# Nanobody edits against the response regulator Rcp1: an interface report

The target is the response regulator Rcp1 from Planctomycetota, and the binder is a nanobody. The site poses a mixed chemical problem. Strand residues Phe91, Gly112 and Phe114, together with helix residues Met125 and Ile128, offer a nonpolar surface. Around it lie charged groups of both signs: Arg102 on one helix, Asp120 and Asp124 on another. A binder has to cover the greasy part while placing its own charges with care.

Each effect reported here rests on how a structure prediction model scores the interface; structures and outcomes alike are computed, not measured. Whether any of these designs binds in reality is unknown. Numbering runs sequentially along each chain, so it does not follow antibody schemes.

Target sequence: MTEQNATVLIVEDDEVDVELVTRGLKKRSLPFGIHAMTDGSTALEFMRRKMPTDEQQRLIVLLDLNMPRMNGHEFLAELRRDESLRKTIVFVLTTSSLEADRSQAYDNNVAGYFVKSNMDGLLDMLGIYADHVEFPSLSSAG

Starting nanobody, the first baseline: QVQLQESGGGLVQPGGSLRLSCAASGTLIRLRTMGWYRQAPGKERELVASILINGITLYAESVEGRFTISRDNVKNTLYLQMNSLKPEDTAMYYCRDLEDGSWGQGTQVTVSS

Predicted complex (target, then binder):
Amino acid sequence: MTEQNATVLIVEDDEVDVELVTRGLKKRSLPFGIHAMTDGSTALEFMRRKMPTDEQQRLIVLLDLNMPRMNGHEFLAELRRDESLRKTIVFVLTTSSLEADRSQAYDNNVAGYFVKSNMDGLLDMLGIYADHVEFPSLSSAG
Amino acid sequence: QVQLQESGGGLVQPGGSLRLSCAASGTLIRLRTMGWYRQAPGKERELVASILINGITLYAESVEGRFTISRDNVKNTLYLQMNSLKPEDTAMYYCRDLEDGSWGQGTQVTVSS
């Protein structure tokens, strides 16, 4: 029986970049469920109200920093303040190579920081992350 | 300028162990997603282990339980402890900064009886 795979939530306002990430995942045959949200506020609402609990336990967020209205840093800060979402695994995927952006993301406990021009490292890492989609459950003692 | 230098490869018998090192300069590995790749003859490079900025370690299924990735932030050095080596582990092993794409030169691991 195939178990439900991890979910990738892409938070990115540029639909071309969403398509590039989505194609990269599909080309590698990575078995992720994929959601894409074009702004941070909508993404937070989705995570808080619509996403099933089992998907949240197996969730990876790919986050662009350069978005209108709620930018990626503001989204990440809100995520870390929310008691139910603060442990969410976030990888930044952005055009910015500025040291200030890296430092700020690091201070908000991102799992990695990837520049869009070099996406293959992210996709390789997600490939082995997918092999570990079975997380320990609280009820699986022994 | 980021430079990665691997060492610790060699010839080892099946069941043996090796510890690979990757000395980094021009970057702080504790602030980067780092990984070890390998390339067997006739195969494409594959990521076998990664350590994320937040300290989470990930392993390809083929090496899980046998390989351990770690880092020494004082020496700015990434490690791969390889135990219970099999002939299938024979490959050139590469250290990589997965965020900027920098590669090391590689170190050969040969597992043969």

In the starting model, Leu52 and Ile53 of CDR2 cover the nonpolar strand region, CDR1 lies near target Arg102 and Tyr106, and CDR3 brings Arg96, Leu98 and Glu99 to the target. Each mutant below is compared with the baseline of the moment, which changes only when a mutant ranks higher.

Mutant 1. The edit p.Leu98Lys, in CDR3, is predicted to destabilize the complex strongly, and the baseline stays. Leu98 rests against target Gly121, beside the nonpolar surface. With lysine in its place, the model finds no dependable placement for the side chain. A likely reason is that a charged, flexible chain cannot replace leucine's nonpolar contact.

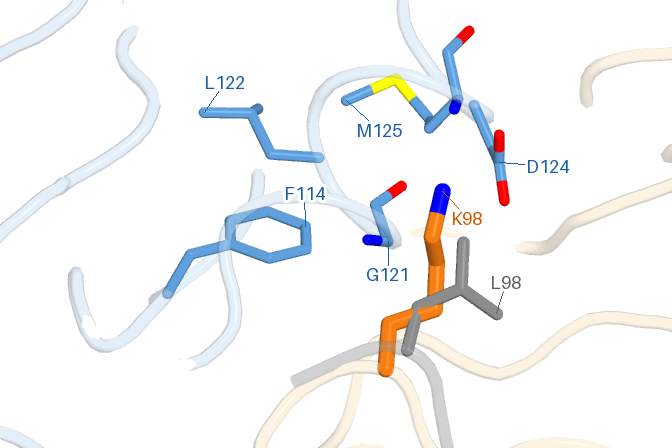
Close-up of p.Leu98Lys laid onto the earlier design's pose, with the old side chain gray, the new one orange, and target residues Phe114, Gly121, Leu122, Asp124 and Met125 blue. Each close-up shows one of several predicted models, with close polar atoms joined by dashes; the discussion ignores those that don't recur across predictions.

Mutant 2. The edit p.Arg96Lys, also in CDR3, ranks lower than the baseline, which is kept. Arg96 forms salt bridges with target Asp120 and Asp124. Lys96 forms neither and only grazes Gly121, although the positive charge is preserved. Arginine's broader charged group probably serves two acids better than lysine's single amine. Away from the edit, Leu31 loses Tyr106 and Ile53 loses its contacts with Ala111.

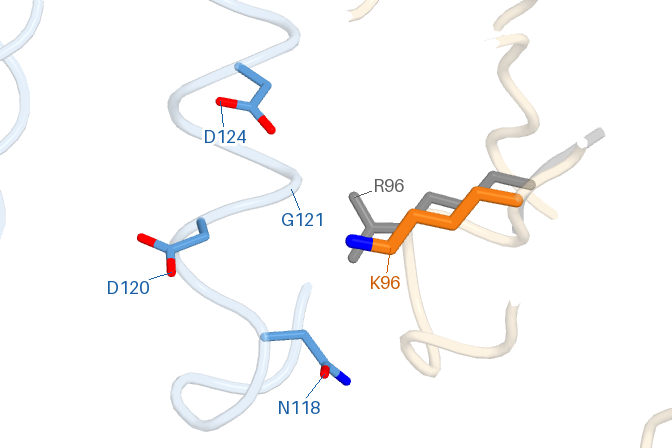
Close-up of p.Arg96Lys with target residues Asn118, Asp120, Gly121 and Asp124.

Mutant 3. The paired edits p.Thr33Val (CDR1) and p.Glu99Thr (CDR3) are computed to be favorable, and this mutant becomes the baseline. Thr33 touches target Phe114; Val33 reaches Gly112 as well. Glu99 has a salt bridge with Arg102, which Thr99 gives up. The threonine side chain still hydrogen-bonds to the backbone of Tyr113, and its own backbone now pairs with that of Val115. Valine's nonpolar side chain plausibly suits its surroundings, but the two edits are not separated, so neither can be credited alone.

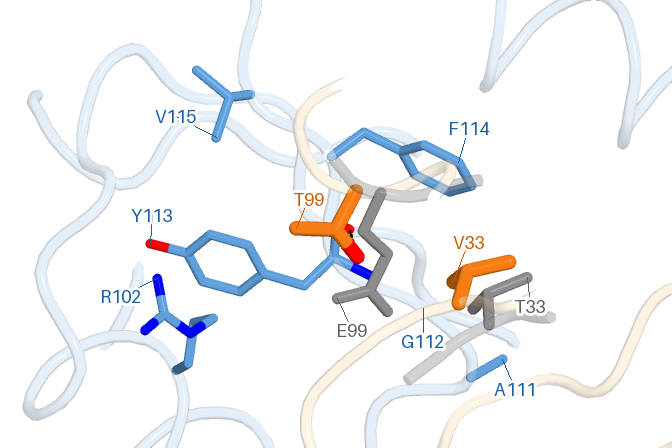
Close-up of p.Thr33Val and p.Glu99Thr with target residues Arg102, Ala111, Gly112, Tyr113, Phe114 and Val115.

Mutant 4. The edit p.Leu58Met, in CDR2, is less likely to bind, by the model, and the baseline stands. Leu58 lies against target Met125, Ile128 and Tyr129, and Met58 touches the same three residues. Both side chains are nonpolar and similar in size, and the contacts do not explain the drop.

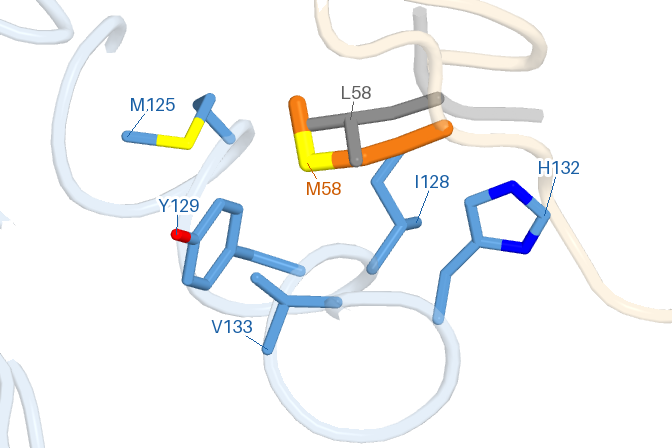
Close-up of p.Leu58Met with target residues Met125, Ile128, Tyr129, His132 and Val133.

Mutant 5. The edits p.Leu52Phe (CDR2) and p.Leu98Val (CDR3), made together, rank far lower, and the baseline is unchanged. Phe52 keeps all of Leu52's neighbors: target Phe91, Ala111, Met125 and Tyr129. The losses appear elsewhere. Leu98 touches Gly121 and its backbone hydrogen-bonds to Asn118; Val98 does neither and turns to Met125. Framework residues Tyr37 and Leu47 also part from Asp124. The shorter valine may fail to fill leucine's place, though the bulkier Phe52 could equally have disturbed the fit.

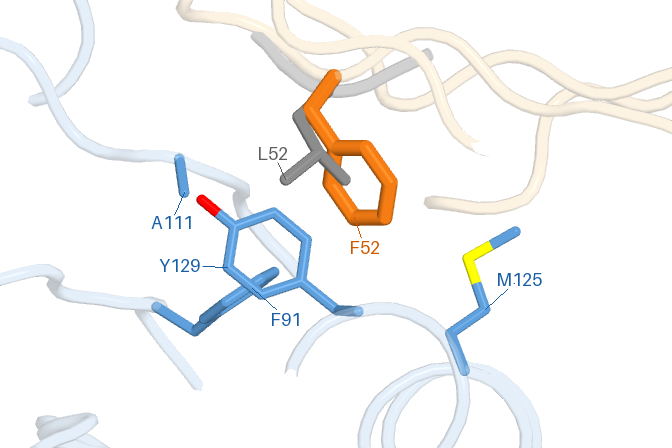
Close-up of p.Leu52Phe with target residues Phe91, Ala111, Met125 and Tyr129.

Mutant 6. The edits p.Thr27Asp (CDR1) and p.Ile53Tyr (CDR2) leave the predicted ranking about level, so the baseline is not replaced. Thr27 has no steady contact here, and Asp27 merely brushes target Arg102. Ile53 touches Tyr106, Gly112 and Tyr113 and pairs backbone to backbone with Ala111; Tyr53 keeps only Tyr106. Meanwhile Leu31 gains contact with Ser103 and a backbone hydrogen bond to Arg102. These gains may offset the losses, but the effect of each edit alone remains unknown.

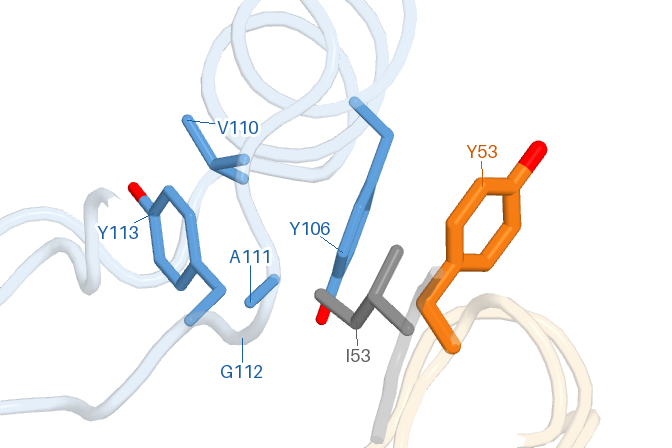
Close-up of p.Ile53Tyr with target residues Tyr106, Val110, Ala111, Gly112 and Tyr113.

Mutant 7. The edit p.Arg32Asn, in CDR1, is predicted to stabilize the complex, and the mutant takes over as the baseline. Arg32 sits close to target Arg102, positive beside positive. Asn32 hydrogen-bonds to that arginine instead. Relief of the charge repulsion is the probable reason. Thr27 also gains a hydrogen bond to Arg102, and binder Arg96 recovers its salt bridge with Asp120, while Leu52 loses Tyr129.

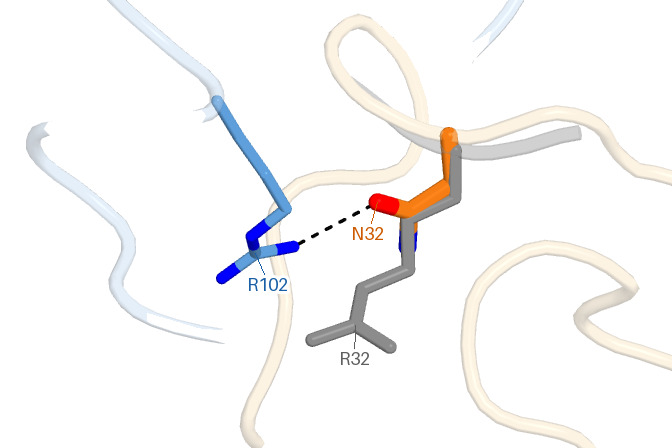
Close-up of p.Arg32Asn with target residue Arg102.

Mutant 8. The edit p.Val33Asp, in CDR1, is computed to be highly unfavorable, and the baseline holds. Val33 lies against target Gly112 and Phe114. Asp33 stays near both, adds Tyr113, and its side chain hydrogen-bonds to that residue's backbone. The extra bond evidently does not pay, perhaps because a negative charge is costly to place in largely nonpolar surroundings. Leu98 also loses Gly121, and Leu52 loses Ala111.

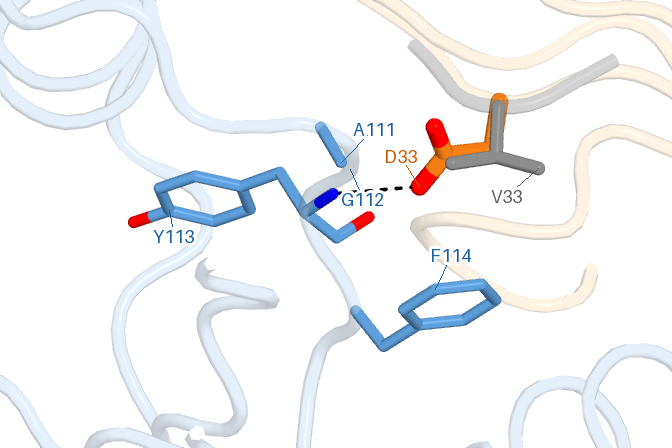
Close-up of p.Val33Asp with target residues Ala111, Gly112, Tyr113 and Phe114.

Mutant 9. For p.Ile56Phe, in CDR2, the model sees next to no change, and the baseline is retained. Ile56 touches target Pro136, and so does Phe56. Both side chains are nonpolar, and the added aromatic ring brings no new contact, which fits the flat result.

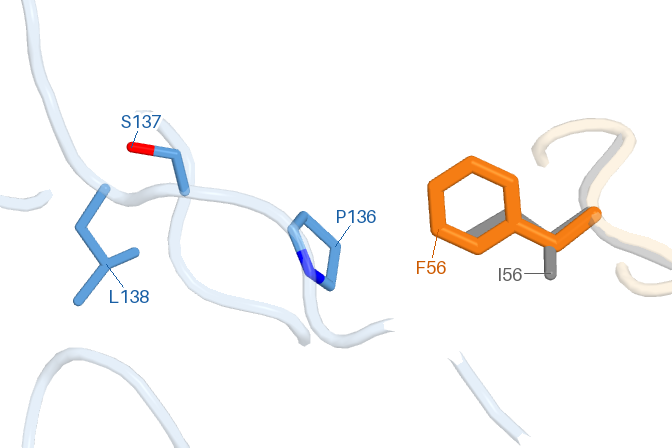
Close-up of p.Ile56Phe with target residues Pro136, Ser137 and Leu138.

Mutant 10. The edits p.Asn32Arg (CDR1) and p.Thr99Glu (CDR3) restore two residues of the starting design, and together they rank lower than the baseline, which stays. Glu99 regains its salt bridge with target Arg102 and its contact with Phe114, but loses the backbone pairing with Val115. Arg32 gives up asparagine's hydrogen bond and again sets like charge beside Arg102. That repulsion may outweigh the regained salt bridge, although the edits are not tested apart here. The Thr27 hydrogen bond to Arg102 disappears too.

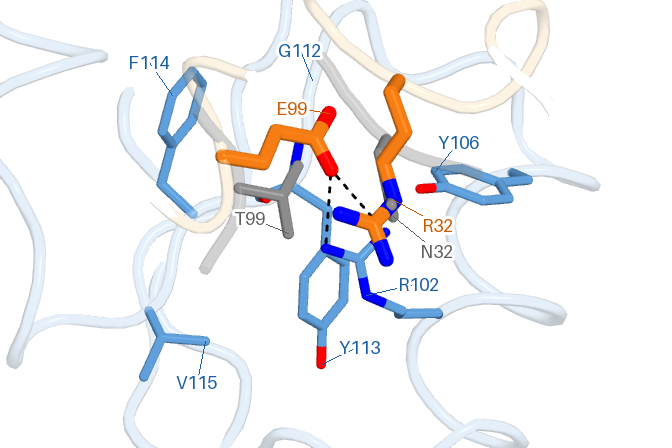
Close-up of p.Asn32Arg and p.Thr99Glu with target residues Arg102, Tyr106, Gly112, Tyr113, Phe114 and Val115.

Mutant 11. The edits p.Leu31Ala (CDR1) and p.Asp97Asn (CDR3) are predicted to destabilize the complex, and the baseline is kept. Leu31 lies across target Arg102 and Tyr106; Ala31 makes only slight contact with either. Residue 97 has a faint contact with Asn118 both before and after. The loss of leucine's bulk is the likelier cause, but the pairing leaves some doubt. Thr27 also loses its hydrogen bond to Arg102.

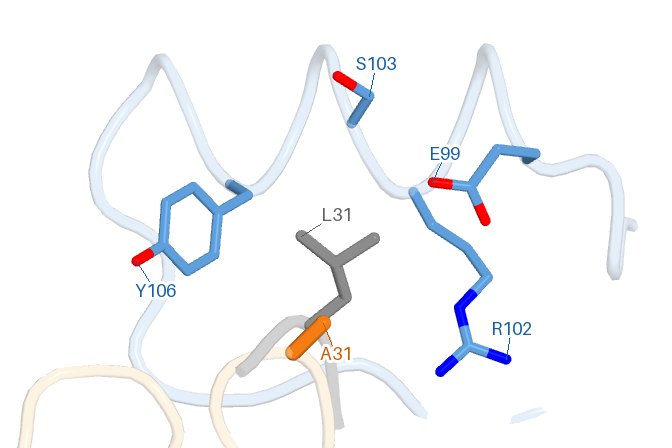
Close-up of p.Leu31Ala with target residues Glu99, Arg102, Ser103 and Tyr106.

Mutant 12. The edit p.Tyr59Pro, at the end of the CDR2 contact region, ranks about equal to the baseline, which is not replaced. Tyr59 meets the target through its backbone, with a hydrogen bond to His132, and Pro59 retains that bond. Since the tyrosine side chain has no listed role in the contact, its removal plausibly costs little.

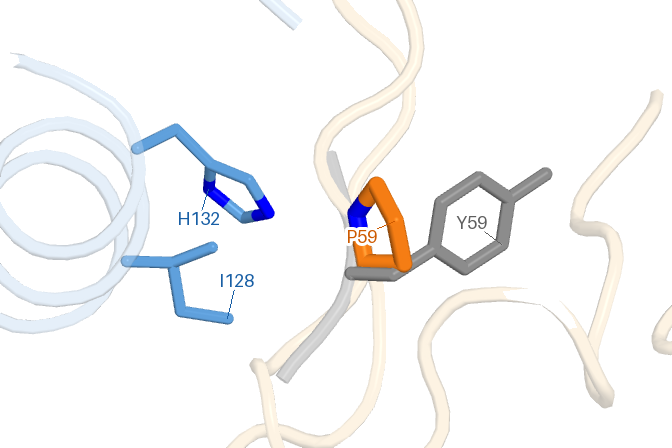
Close-up of p.Tyr59Pro with target residues Ile128 and His132.

Mutant 13. The edits p.Val33Phe (CDR1) and p.Leu98Phe (CDR3) make the design much less likely to bind, by the model, and the baseline remains. Val33 touches target Gly112 and Phe114, whereas Phe33 leaves both for Met125. Phe98 keeps the backbone hydrogen bond to Asn118 but loses Gly121. Thr27 and Asn32 both lose their hydrogen bonds to Arg102. Two large rings may be too bulky for the existing fit; which one does more harm is unresolved.

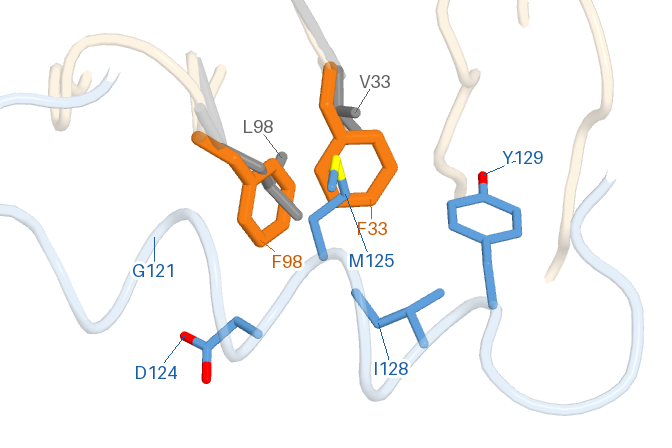
Close-up of p.Val33Phe and p.Leu98Phe, the old binder laid onto the new pose, with target residues Gly121, Asp124, Met125, Ile128 and Tyr129.

Mutant 14. The edits p.Arg30Glu and p.Asn32Gln, both in CDR1, are computed to be unfavorable, and the baseline stands. Residue 30 has only a glancing contact with target Tyr106, as arginine or as glutamate. Asn32 hydrogen-bonds to Arg102, while Gln32 hardly meets it. Glutamine carries the same polar group on a longer chain, so length may matter, but the charge reversal at position 30 cannot be excluded as a cause.

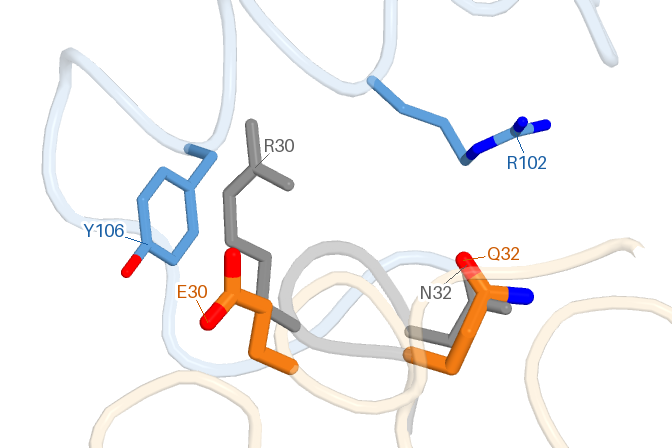
Close-up of p.Arg30Glu and p.Asn32Gln with target residues Arg102 and Tyr106.

Mutant 15. The edits p.Arg96Tyr and p.Leu98Tyr, both in CDR3, rank far lower, and the baseline is unchanged. Tyr96 keeps a hydrogen bond to target Asn118 but loses the salt bridges with Asp120 and Asp124, as an uncharged side chain must. Tyr98 holds Gly121 and adds Phe114 and Met125. Even so, Tyr37 and Leu47 lose Asp124. The missing positive charge is a reasonable part of the explanation, though the edits are not separated.

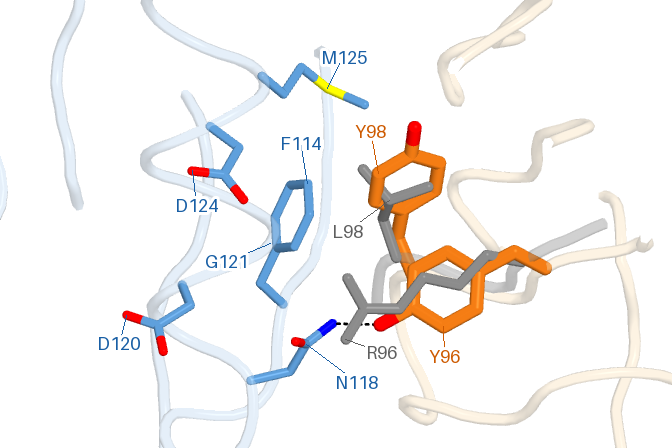
Close-up of p.Arg96Tyr and p.Leu98Tyr with target residues Phe114, Asn118, Asp120, Gly121, Asp124 and Met125.

Mutant 16. The edit p.Ile53Val, in CDR2, is predicted to be nearly neutral, and the baseline stays in place. Ile53 touches target Tyr106, Ala111, Gly112 and Tyr113. Val53 loses only Tyr113 and keeps the backbone pairing with Ala111. Valine is slightly smaller but equally nonpolar, which is consistent with so small an effect.

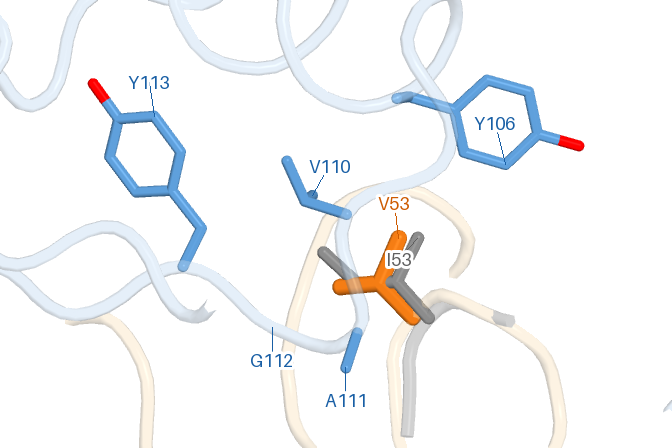
Close-up of p.Ile53Val with target residues Tyr106, Val110, Ala111, Gly112 and Tyr113.

Mutant 17. The edit p.Leu31Ser, in CDR1, ranks lower, and the baseline is again retained. Leu31 covers target Arg102 and Tyr106; Ser31 loses Tyr106 and has only a weak touch on Arg102. A small polar side chain probably cannot supply the nonpolar cover that leucine gives.

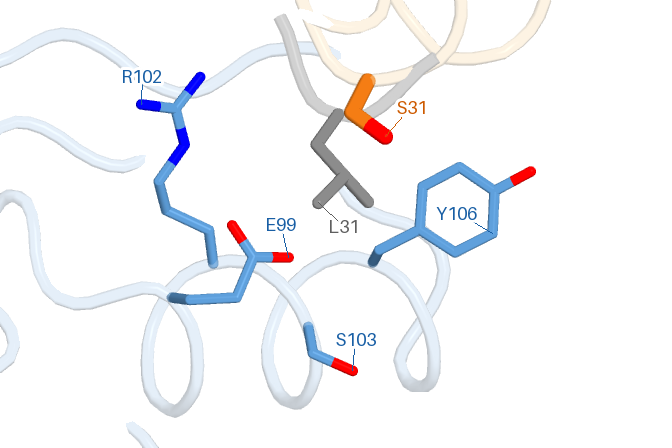
Close-up of p.Leu31Ser with target residues Glu99, Arg102, Ser103 and Tyr106.

The best design overall is mutant 7, which carries p.Arg32Asn, p.Thr33Val and p.Glu99Thr. It ranks far higher than the starting nanobody, and its interface is modelled with confidence.

Final nanobody: QVQLQESGGGLVQPGGSLRLSCAASGTLIRLNVMGWYRQAPGKERELVASILINGITLYAESVEGRFTISRDNVKNTLYLQMNSLKPEDTAMYYCRDLTDGSWGQGTQVTVSS

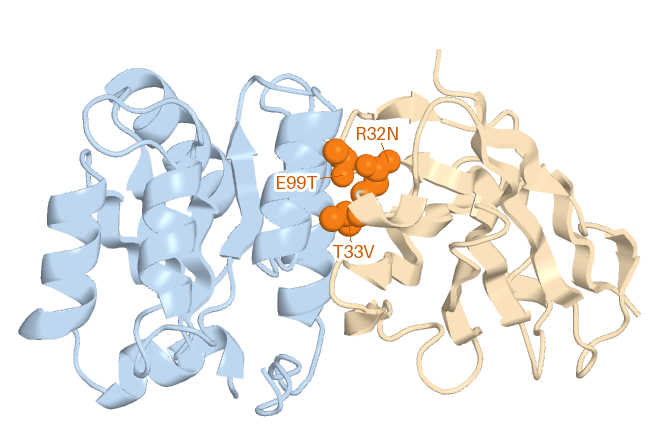
The whole final complex, target pale blue and binder pale orange, with the side chains that differ from the start as orange spheres.

What this target wants from a binder, as far as the predictions go, is a nonpolar center with well-placed polar and charged contacts around it. At position 98, leucine is favored beside target Gly121: lysine alone ranks far lower, and valine, phenylalanine and tyrosine do too, each alongside another edit. Position 33 favors a compact nonpolar residue near Gly112 and Phe114. Aspartate is strongly disfavored there, and phenylalanine looks poor, though it was tried only with a second edit. Leucine at 31 covers Arg102 and Tyr106, and small replacements rank lower.

Charge needs matching. Arginine at 96 suits Asp120 and Asp124, and lysine is not an equal substitute. Near Arg102, asparagine at 32 is preferred to arginine; glutamine looks less suitable, with the doubt of a paired edit. Threonine at 99 belongs to the best design, but its own share of the gain is unproven.

CDR2 is uneven. Position 53 accepts isoleucine or valine, 56 accepts isoleucine or phenylalanine, and 59 tolerates proline. Leucine at 58 is preferred to methionine for reasons the contacts do not show. The predictions therefore favor keeping Leu31, Arg96 and Leu98, and avoiding positive charge beside Arg102, negative charge at position 33, and extra bulk where the fit is already close.